Student: How does a nanobody grip a site that mixes exposed aromatic rings, which favor burial, with aspartates, which need water or polar partners? The target is a DUF2293 domain-containing protein from Hyphomicrobiales.

Target sequence: MTTKRQQAIAKALTSTIPRVPYFDAEAIRGAAGSRRMRDLPPATALWLAAVAYIRHAHTDYDTLLDDGYGRDAARFFVVDAINDVLDRWGATRRLEPDATDEGDDLASGRIDDDQE

Starting nanobody: QVQLVESGGGLVQAGGSLRLSCAASGRIYSDYNAGWYRQAPGKQRELVAAIMRSGSTAYGDFVKGRFTISRGNAKNTVYLQMNSLSVEDTAVYYCAALIYPRGSYSGGGGGGESYWGQGTQVTVSS

Here is the predicted structure of the unmutated complex.
Amino acid sequence: MTTKRQQAIAKALTSTIPRVPYFDAEAIRGAAGSRRMRDLPPATALWLAAVAYIRHAHTDYDTLLDDGYGRDAARFFVVDAINDVLDRWGATRRLEPDATDEGDDLASGRIDDDQE
Amino acid sequence: QVQLVESGGGLVQAGGSLRLSCAASGRIYSDYNAGWYRQAPGKQRELVAAIMRSGSTAYGDFVKGRFTISRGNAKNTVYLQMNSLSVEDTAVYYCAALIYPRGSYSGGGGGGESYWGQGTQVTVSS
């Protein structure tokens, strides 16, 4: 049994990243439907969840943080990798190199402190 | 193994210019992401400029159009042109790069390797 919000997120996923693999789709849908994202429009939640998921699961982002690059630079250095994944998944949007961190931090589901 | 070597630092008068170079040793089969960072005494290291293998660039807010990062493809070299220098620009400047050995990038983890140079001192006198 799915809620209307879950149905809207699933529809946004299919329209935005139609060729996402099943296991990646399950993770992204779960993150977009989380309590942390409940106040966002479903399509916005889906997009932010997808970008955050790809960044952590499919790029060197976490390694760059561990290597002392700083968050802003690490995010910048992996934008091409994120967009390559989005291209493979048939995405209707792309991440811009200078996009703000605010929504991305919220969407990650890994951030315990919004003040960081 | 890849090594990054900075050069071009030194002493310069306020208002002056310097050009920093970062040479990557070793064979690199594709373009790489690179950046310049700086660290002044008692401060945290901060991003100055970055250039992606696509050619996209980003700059720290303090740069305010004074610096330009660029790439010299034939020599595996990245440059930082620094104009209108002020005392606040005094720092050790470091090159950093994310390099894909053998040009490979997996959907499951990226496959890039990060490198830092040893740093070059820039000192701006008033």

Tutor: All structures and binding outcomes here are computed, not measured. Numbering runs sequentially along each chain, without an antibody scheme. At the start, the nanobody's binding loops, CDR1 to CDR3, and part of its framework cover a largely helical patch containing target Tyr69, Phe76 and Phe77. Each nanobody mutant is compared with the incumbent, the best design so far.

Student: How does Ala34Tyr affect recognition of the target?

Tutor: Predicted recognition suffers. Ala34 in CDR1 only grazes target Phe77, and the mutant has no reliable placement. A large ring may not fit there.

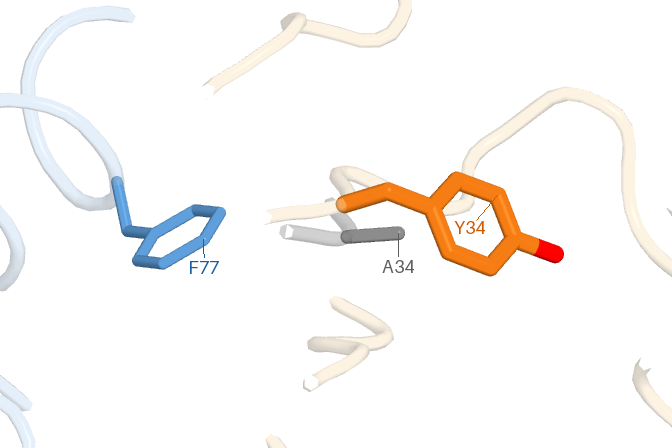
Ala34Tyr beside target Phe77, with the old side chain gray, the new one orange and the target blue. The close-ups each come from a single predicted structure, whose polar contacts are dashed; a bond that most other predictions lack is treated as absent in the text.

Student: Is binding enhanced by Ser114Tyr?

Tutor: No, it is predicted to diminish. Ser114 in CDR3 hydrogen-bonds to target Asp67 and rests against Asp67 and Tyr69. The mutant's pose is uncertain, but tyrosine probably holds its hydroxyl too far out to replace serine's.

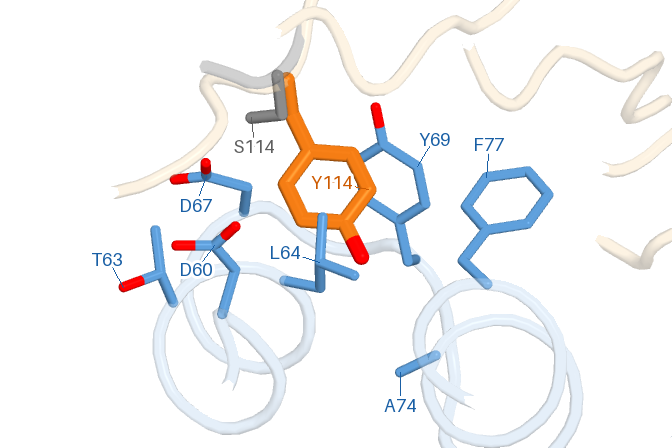
Ser114Tyr laid onto the earlier pose, with target residues including Asp67 and Tyr69.

Student: Is Thr57Glu affinity-enhancing, affinity-reducing or neutral?

Tutor: Affinity-enhancing in the model, so this mutant becomes the incumbent. Both side chains at this CDR2 position merely brush target Phe76, leaving the gain unexplained by contacts.

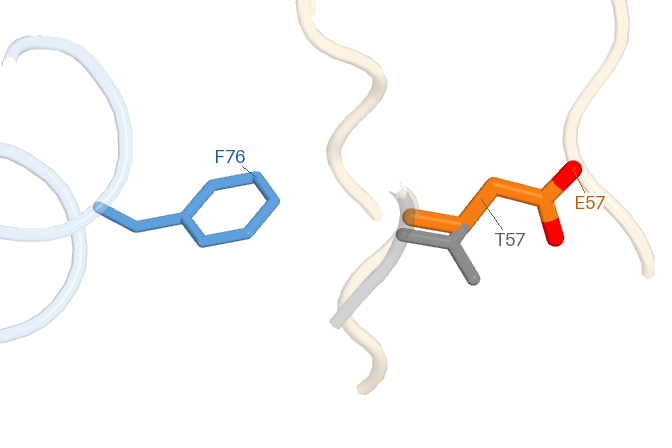
Thr57Glu beside target Phe76.

Student: Is Tyr105Leu likely to hurt the interaction?

Tutor: Yes, it is expected to. Tyr105 in CDR3 lies against target Ala81 and Asp84, whereas leucine scarcely reaches Asp84. Binder Tyr37 gains contact with target Ala73, apparently too little to make up for the shorter side chain.

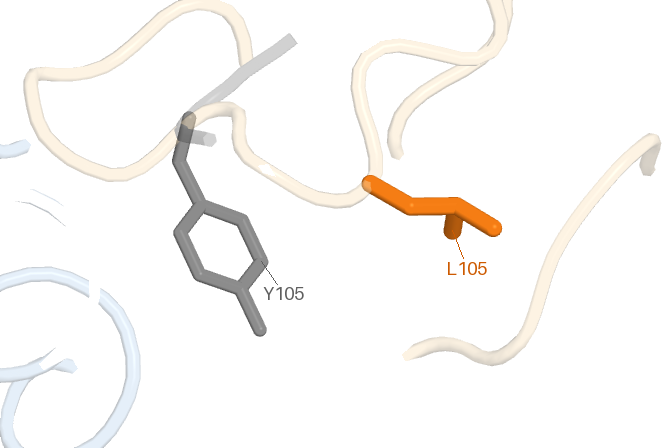
Tyr105Leu, with the old binder laid onto the new pose and no target residue near enough to draw.

Student: Your verdict on Tyr100Leu: tighter, looser or the same?

Tutor: Much looser, by prediction. Tyr100 in CDR3 has only a glancing contact with target Asp60, yet the leucine mutant cannot be placed confidently. That contact hardly explains so large a loss.

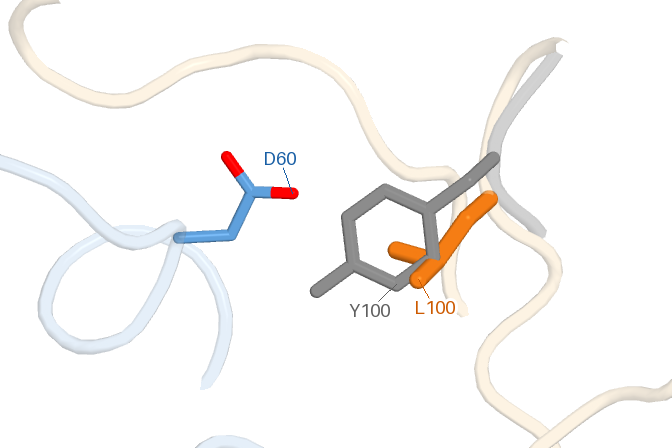
Tyr100Leu beside target Asp60.

Student: What does Gly35Ser do to recognition?

Tutor: Modelled recognition suffers. Gly35 in CDR1 just reaches target Phe77, and serine leaves the binding arrangement in doubt. The position may need glycine's small size or backbone freedom.

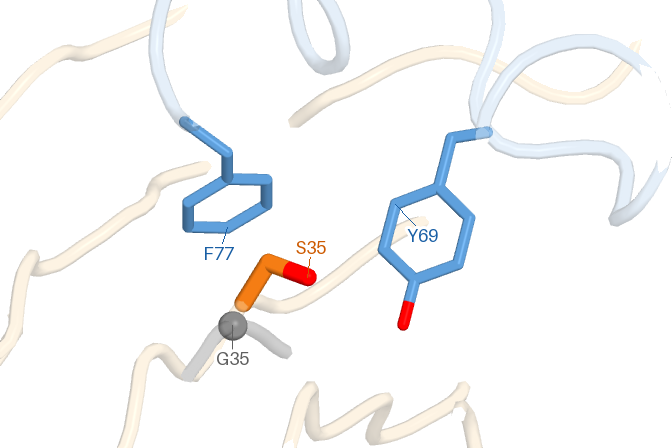
Gly35Ser with target Tyr69 and Phe77.

Student: Does Asn33Pro enhance binding?

Tutor: Yes, predicted binding is greatly enhanced, and Pro33 joins Glu57 in the incumbent. Asn33 in CDR1 leans on target Phe77 and hydrogen-bonds to its backbone; proline keeps only the packing. Meanwhile binder Arg53 gains a backbone hydrogen bond to target Asp80, and binder Met52 leaves Phe77. Proline's nonpolar ring plausibly suits the aromatic surface while stiffening the loop.

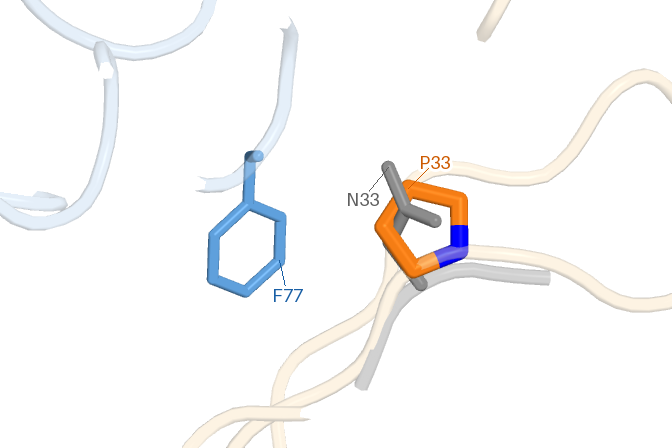
Asn33Pro beside target Phe77.

Student: How would you categorise Glu57Ile?

Tutor: As affinity-reducing, by computation. Isoleucine, like glutamate, only skims target Phe76, so the greasier side chain buys no real packing. Contacts do not show why glutamate outranks both it and threonine.

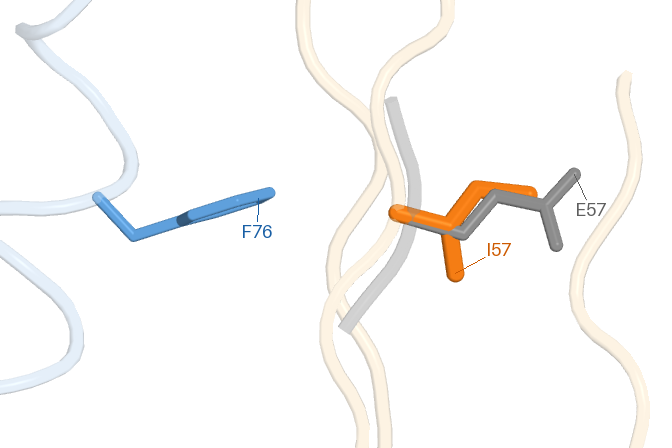
Glu57Ile beside target Phe76.

Student: Would Tyr105Arg hurt the interaction?

Tutor: No, the predicted interaction stays about the same, and the incumbent keeps tyrosine. Tyr105 now hydrogen-bonds to the backbone of target Ala81, while arginine makes no lasting contact, so that bond seems dispensable. Perhaps a long, polar-tipped side chain suits this spot better than leucine does.

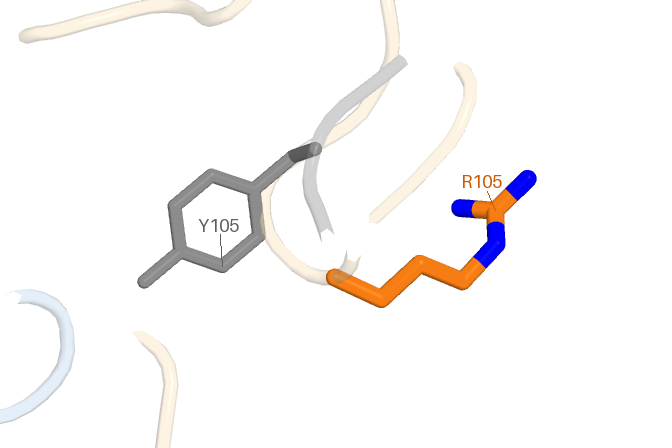
Tyr105Arg, with the old binder laid onto the new pose and no target residue near enough to draw.

Student: Tighter, looser or the same with Arg53His?

Tutor: Far looser in the model. Arg53 in CDR2 forms a salt bridge with target Asp84, and both packs against target Asp80 and bonds to it through the binder's backbone. Histidine sustains none of this, and binder Met52 loses contact with target Pro97. Shorter and mostly uncharged, histidine is probably a poor partner for these acids.

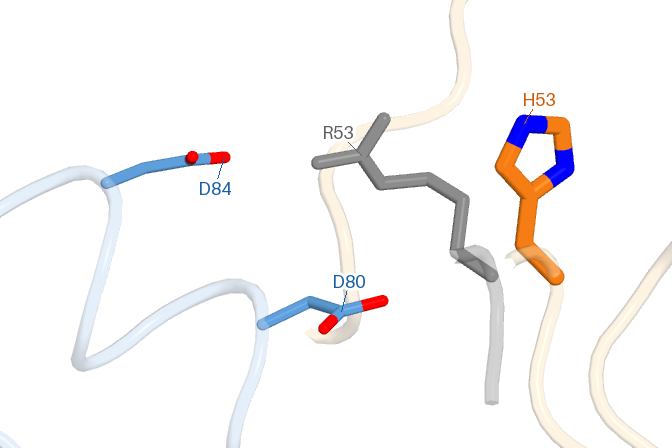
Arg53His with target Asp80 and Asp84.

Student: How does recognition respond to Ser54His?

Tutor: It is predicted to suffer. Ser54 in CDR2 hydrogen-bonds to target Asp80 through both backbone and side chain. Histidine keeps both bonds and adds packing, so the contacts do not explain the loss. Touching more need not help.

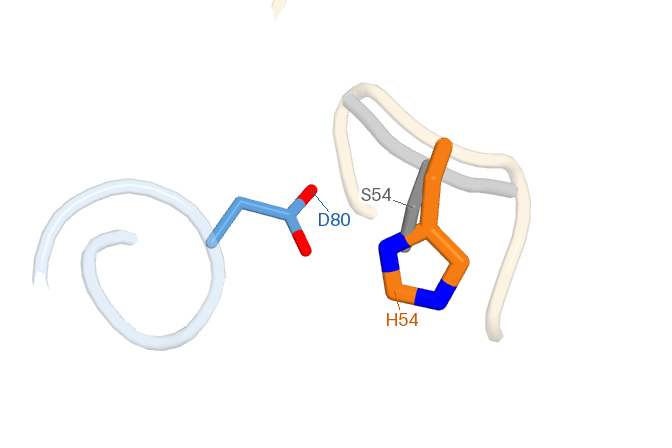
Ser54His beside target Asp80.

Student: Is binding enhanced by Ala97Arg?

Tutor: No, computed binding is sharply diminished. Ala97 in CDR3 uses its backbone to hydrogen-bond to target Tyr69, and the mutant has no trustworthy pose. A long, charged side chain may push that backbone out of position.

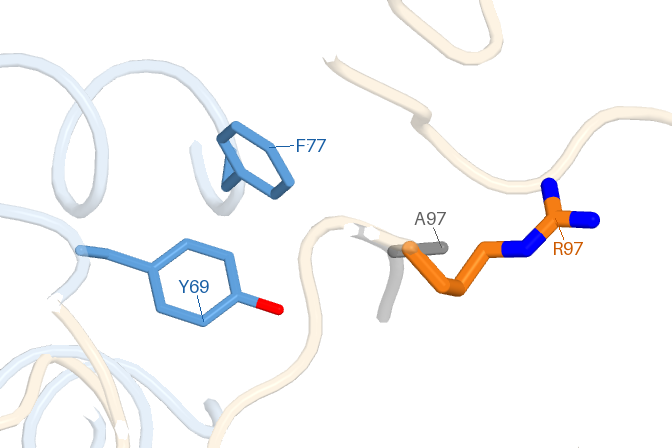
Ala97Arg laid onto the earlier pose, with target Tyr69 and Phe77.

Student: Which category fits Pro33Ala?

Tutor: Strongly affinity-reducing, as predicted. Both residues sit against target Phe77, so that contact alone cannot account for it. Proline's lead over both alanine and asparagine suggests that its ring shape or backbone restraint is what matters.

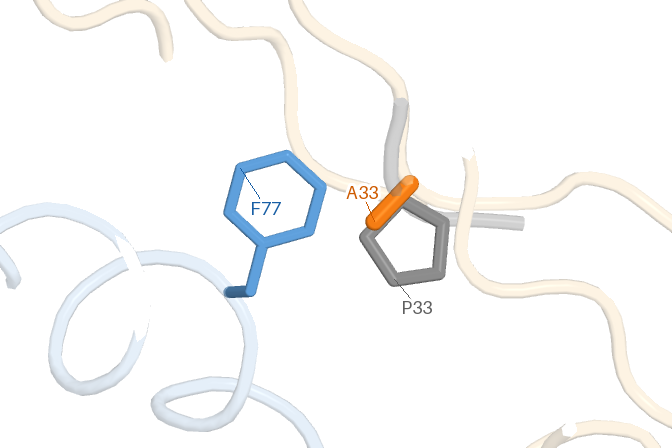
Pro33Ala beside target Phe77.

Student: Is Ala34Arg likely to hurt?

Tutor: Yes, it is expected to hurt badly. Alanine's faint contact with target Phe77 gives way to an uncertain pose. With tyrosine also losing here, limited room is a reasonable inference.

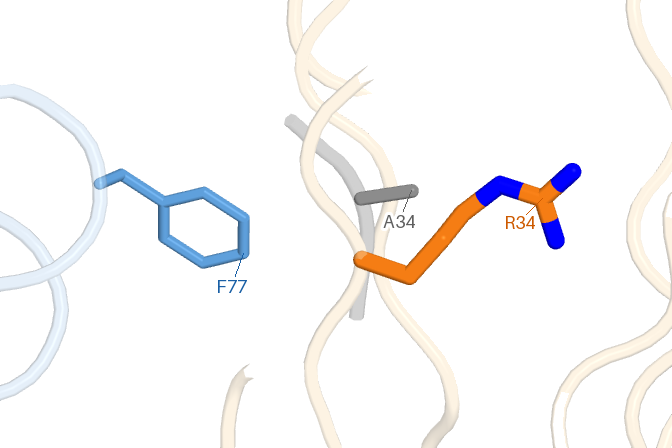
Ala34Arg beside target Phe77.

Student: What is the verdict on Tyr100Phe?

Tutor: Predicted binding is far looser. Tyr100 only grazes target Asp60, but without its hydroxyl the binder has no dependable placement. Leucine also lacks that group, suggesting a polar role that the light contact understates.

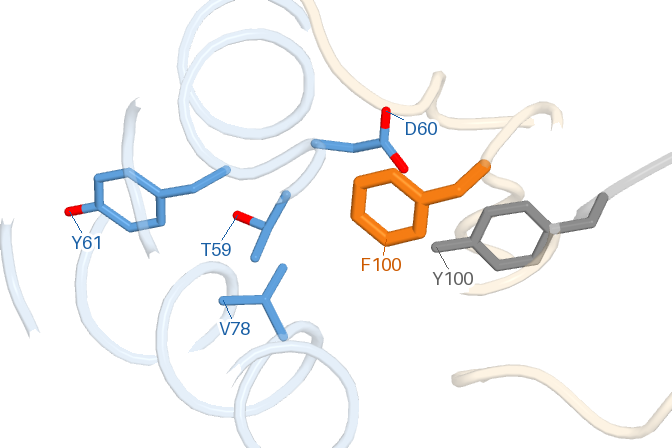
Tyr100Phe laid onto the earlier pose, with target Thr59, Asp60, Tyr61 and Val78.

Student: What effect does Met52Ile have on recognition?

Tutor: Modelled recognition improves, and Ile52 enters the incumbent. Met52 in CDR2 contacts target Phe76, Val79, Asp80 and Pro97. Isoleucine keeps Phe76 and Asp80 and trades the others for Phe77, while binder Ser56 settles against Phe76. A compact, branched side chain may fit the paired rings better than flexible methionine.

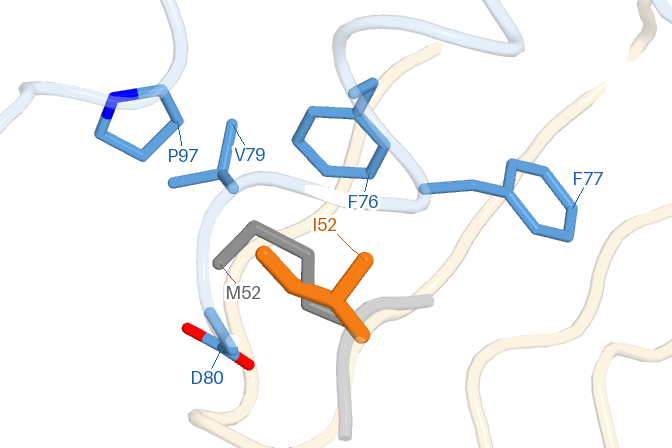
Met52Ile with target Phe76, Phe77, Val79, Asp80 and Pro97.

Student: Does Ala50Val enhance binding?

Tutor: No, predicted binding is greatly diminished. Ala50 in CDR2 already nestles against target Phe76 and Phe77, and the valine mutant cannot be positioned reliably. Its extra methyl groups probably crowd the rings.

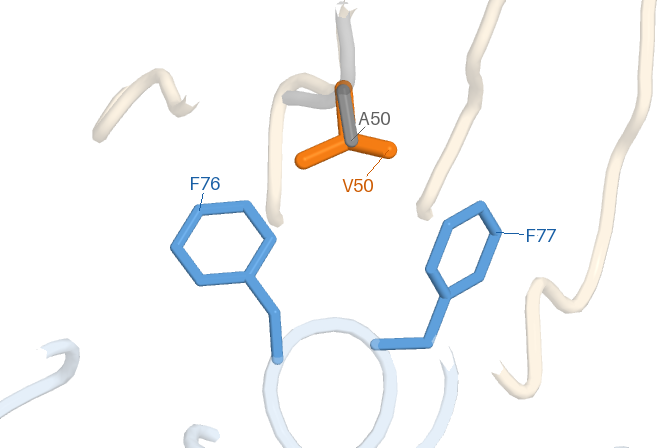
Ala50Val laid onto the earlier pose, with target Phe76 and Phe77.

Student: Which design ranks best overall?

Tutor: The one carrying Asn33Pro, Met52Ile and Thr57Glu. It ranks far above the start, with a confidently predicted interface in which binder Tyr100 now hydrogen-bonds to target Asp60, consistent with a role for its hydroxyl.

Its sequence: QVQLVESGGGLVQAGGSLRLSCAASGRIYSDYPAGWYRQAPGKQRELVAAIIRSGSEAYGDFVKGRFTISRGNAKNTVYLQMNSLSVEDTAVYYCAALIYPRGSYSGGGGGGESYWGQGTQVTVSS

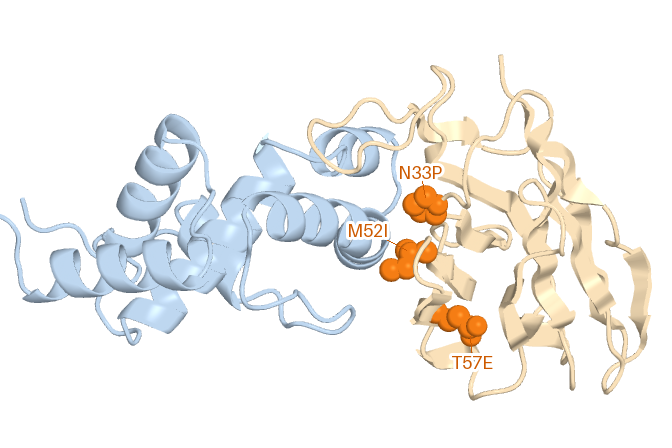
The final complex, with the target pale blue, the binder pale orange, and binder Pro33, Ile52 and Glu57 as orange spheres.

Student: What does this target want from a binder?

Tutor: The predictions favor compact nonpolar side chains against target Phe76 and Phe77, supplied by binder Pro33, Ala50 and Ile52. Binder Tyr37 and Trp116 cover target Tyr69, though no mutation tests them.

For the acids, they favor polar partners of suitable reach: binder Arg53 for target Asp84, Ser54 for Asp80, Tyr100 for Asp60 and Ser114 for Asp67. On the binder, glutamate is preferred at 57 for unclear reasons, and 105 accepts tyrosine or arginine better than leucine.

They argue against replacing Pro33 or Arg53, removing the Tyr100 hydroxyl, or adding bulk at binder positions 34, 35, 50, 54, 97 and 114, where every larger residue tried ranks lower.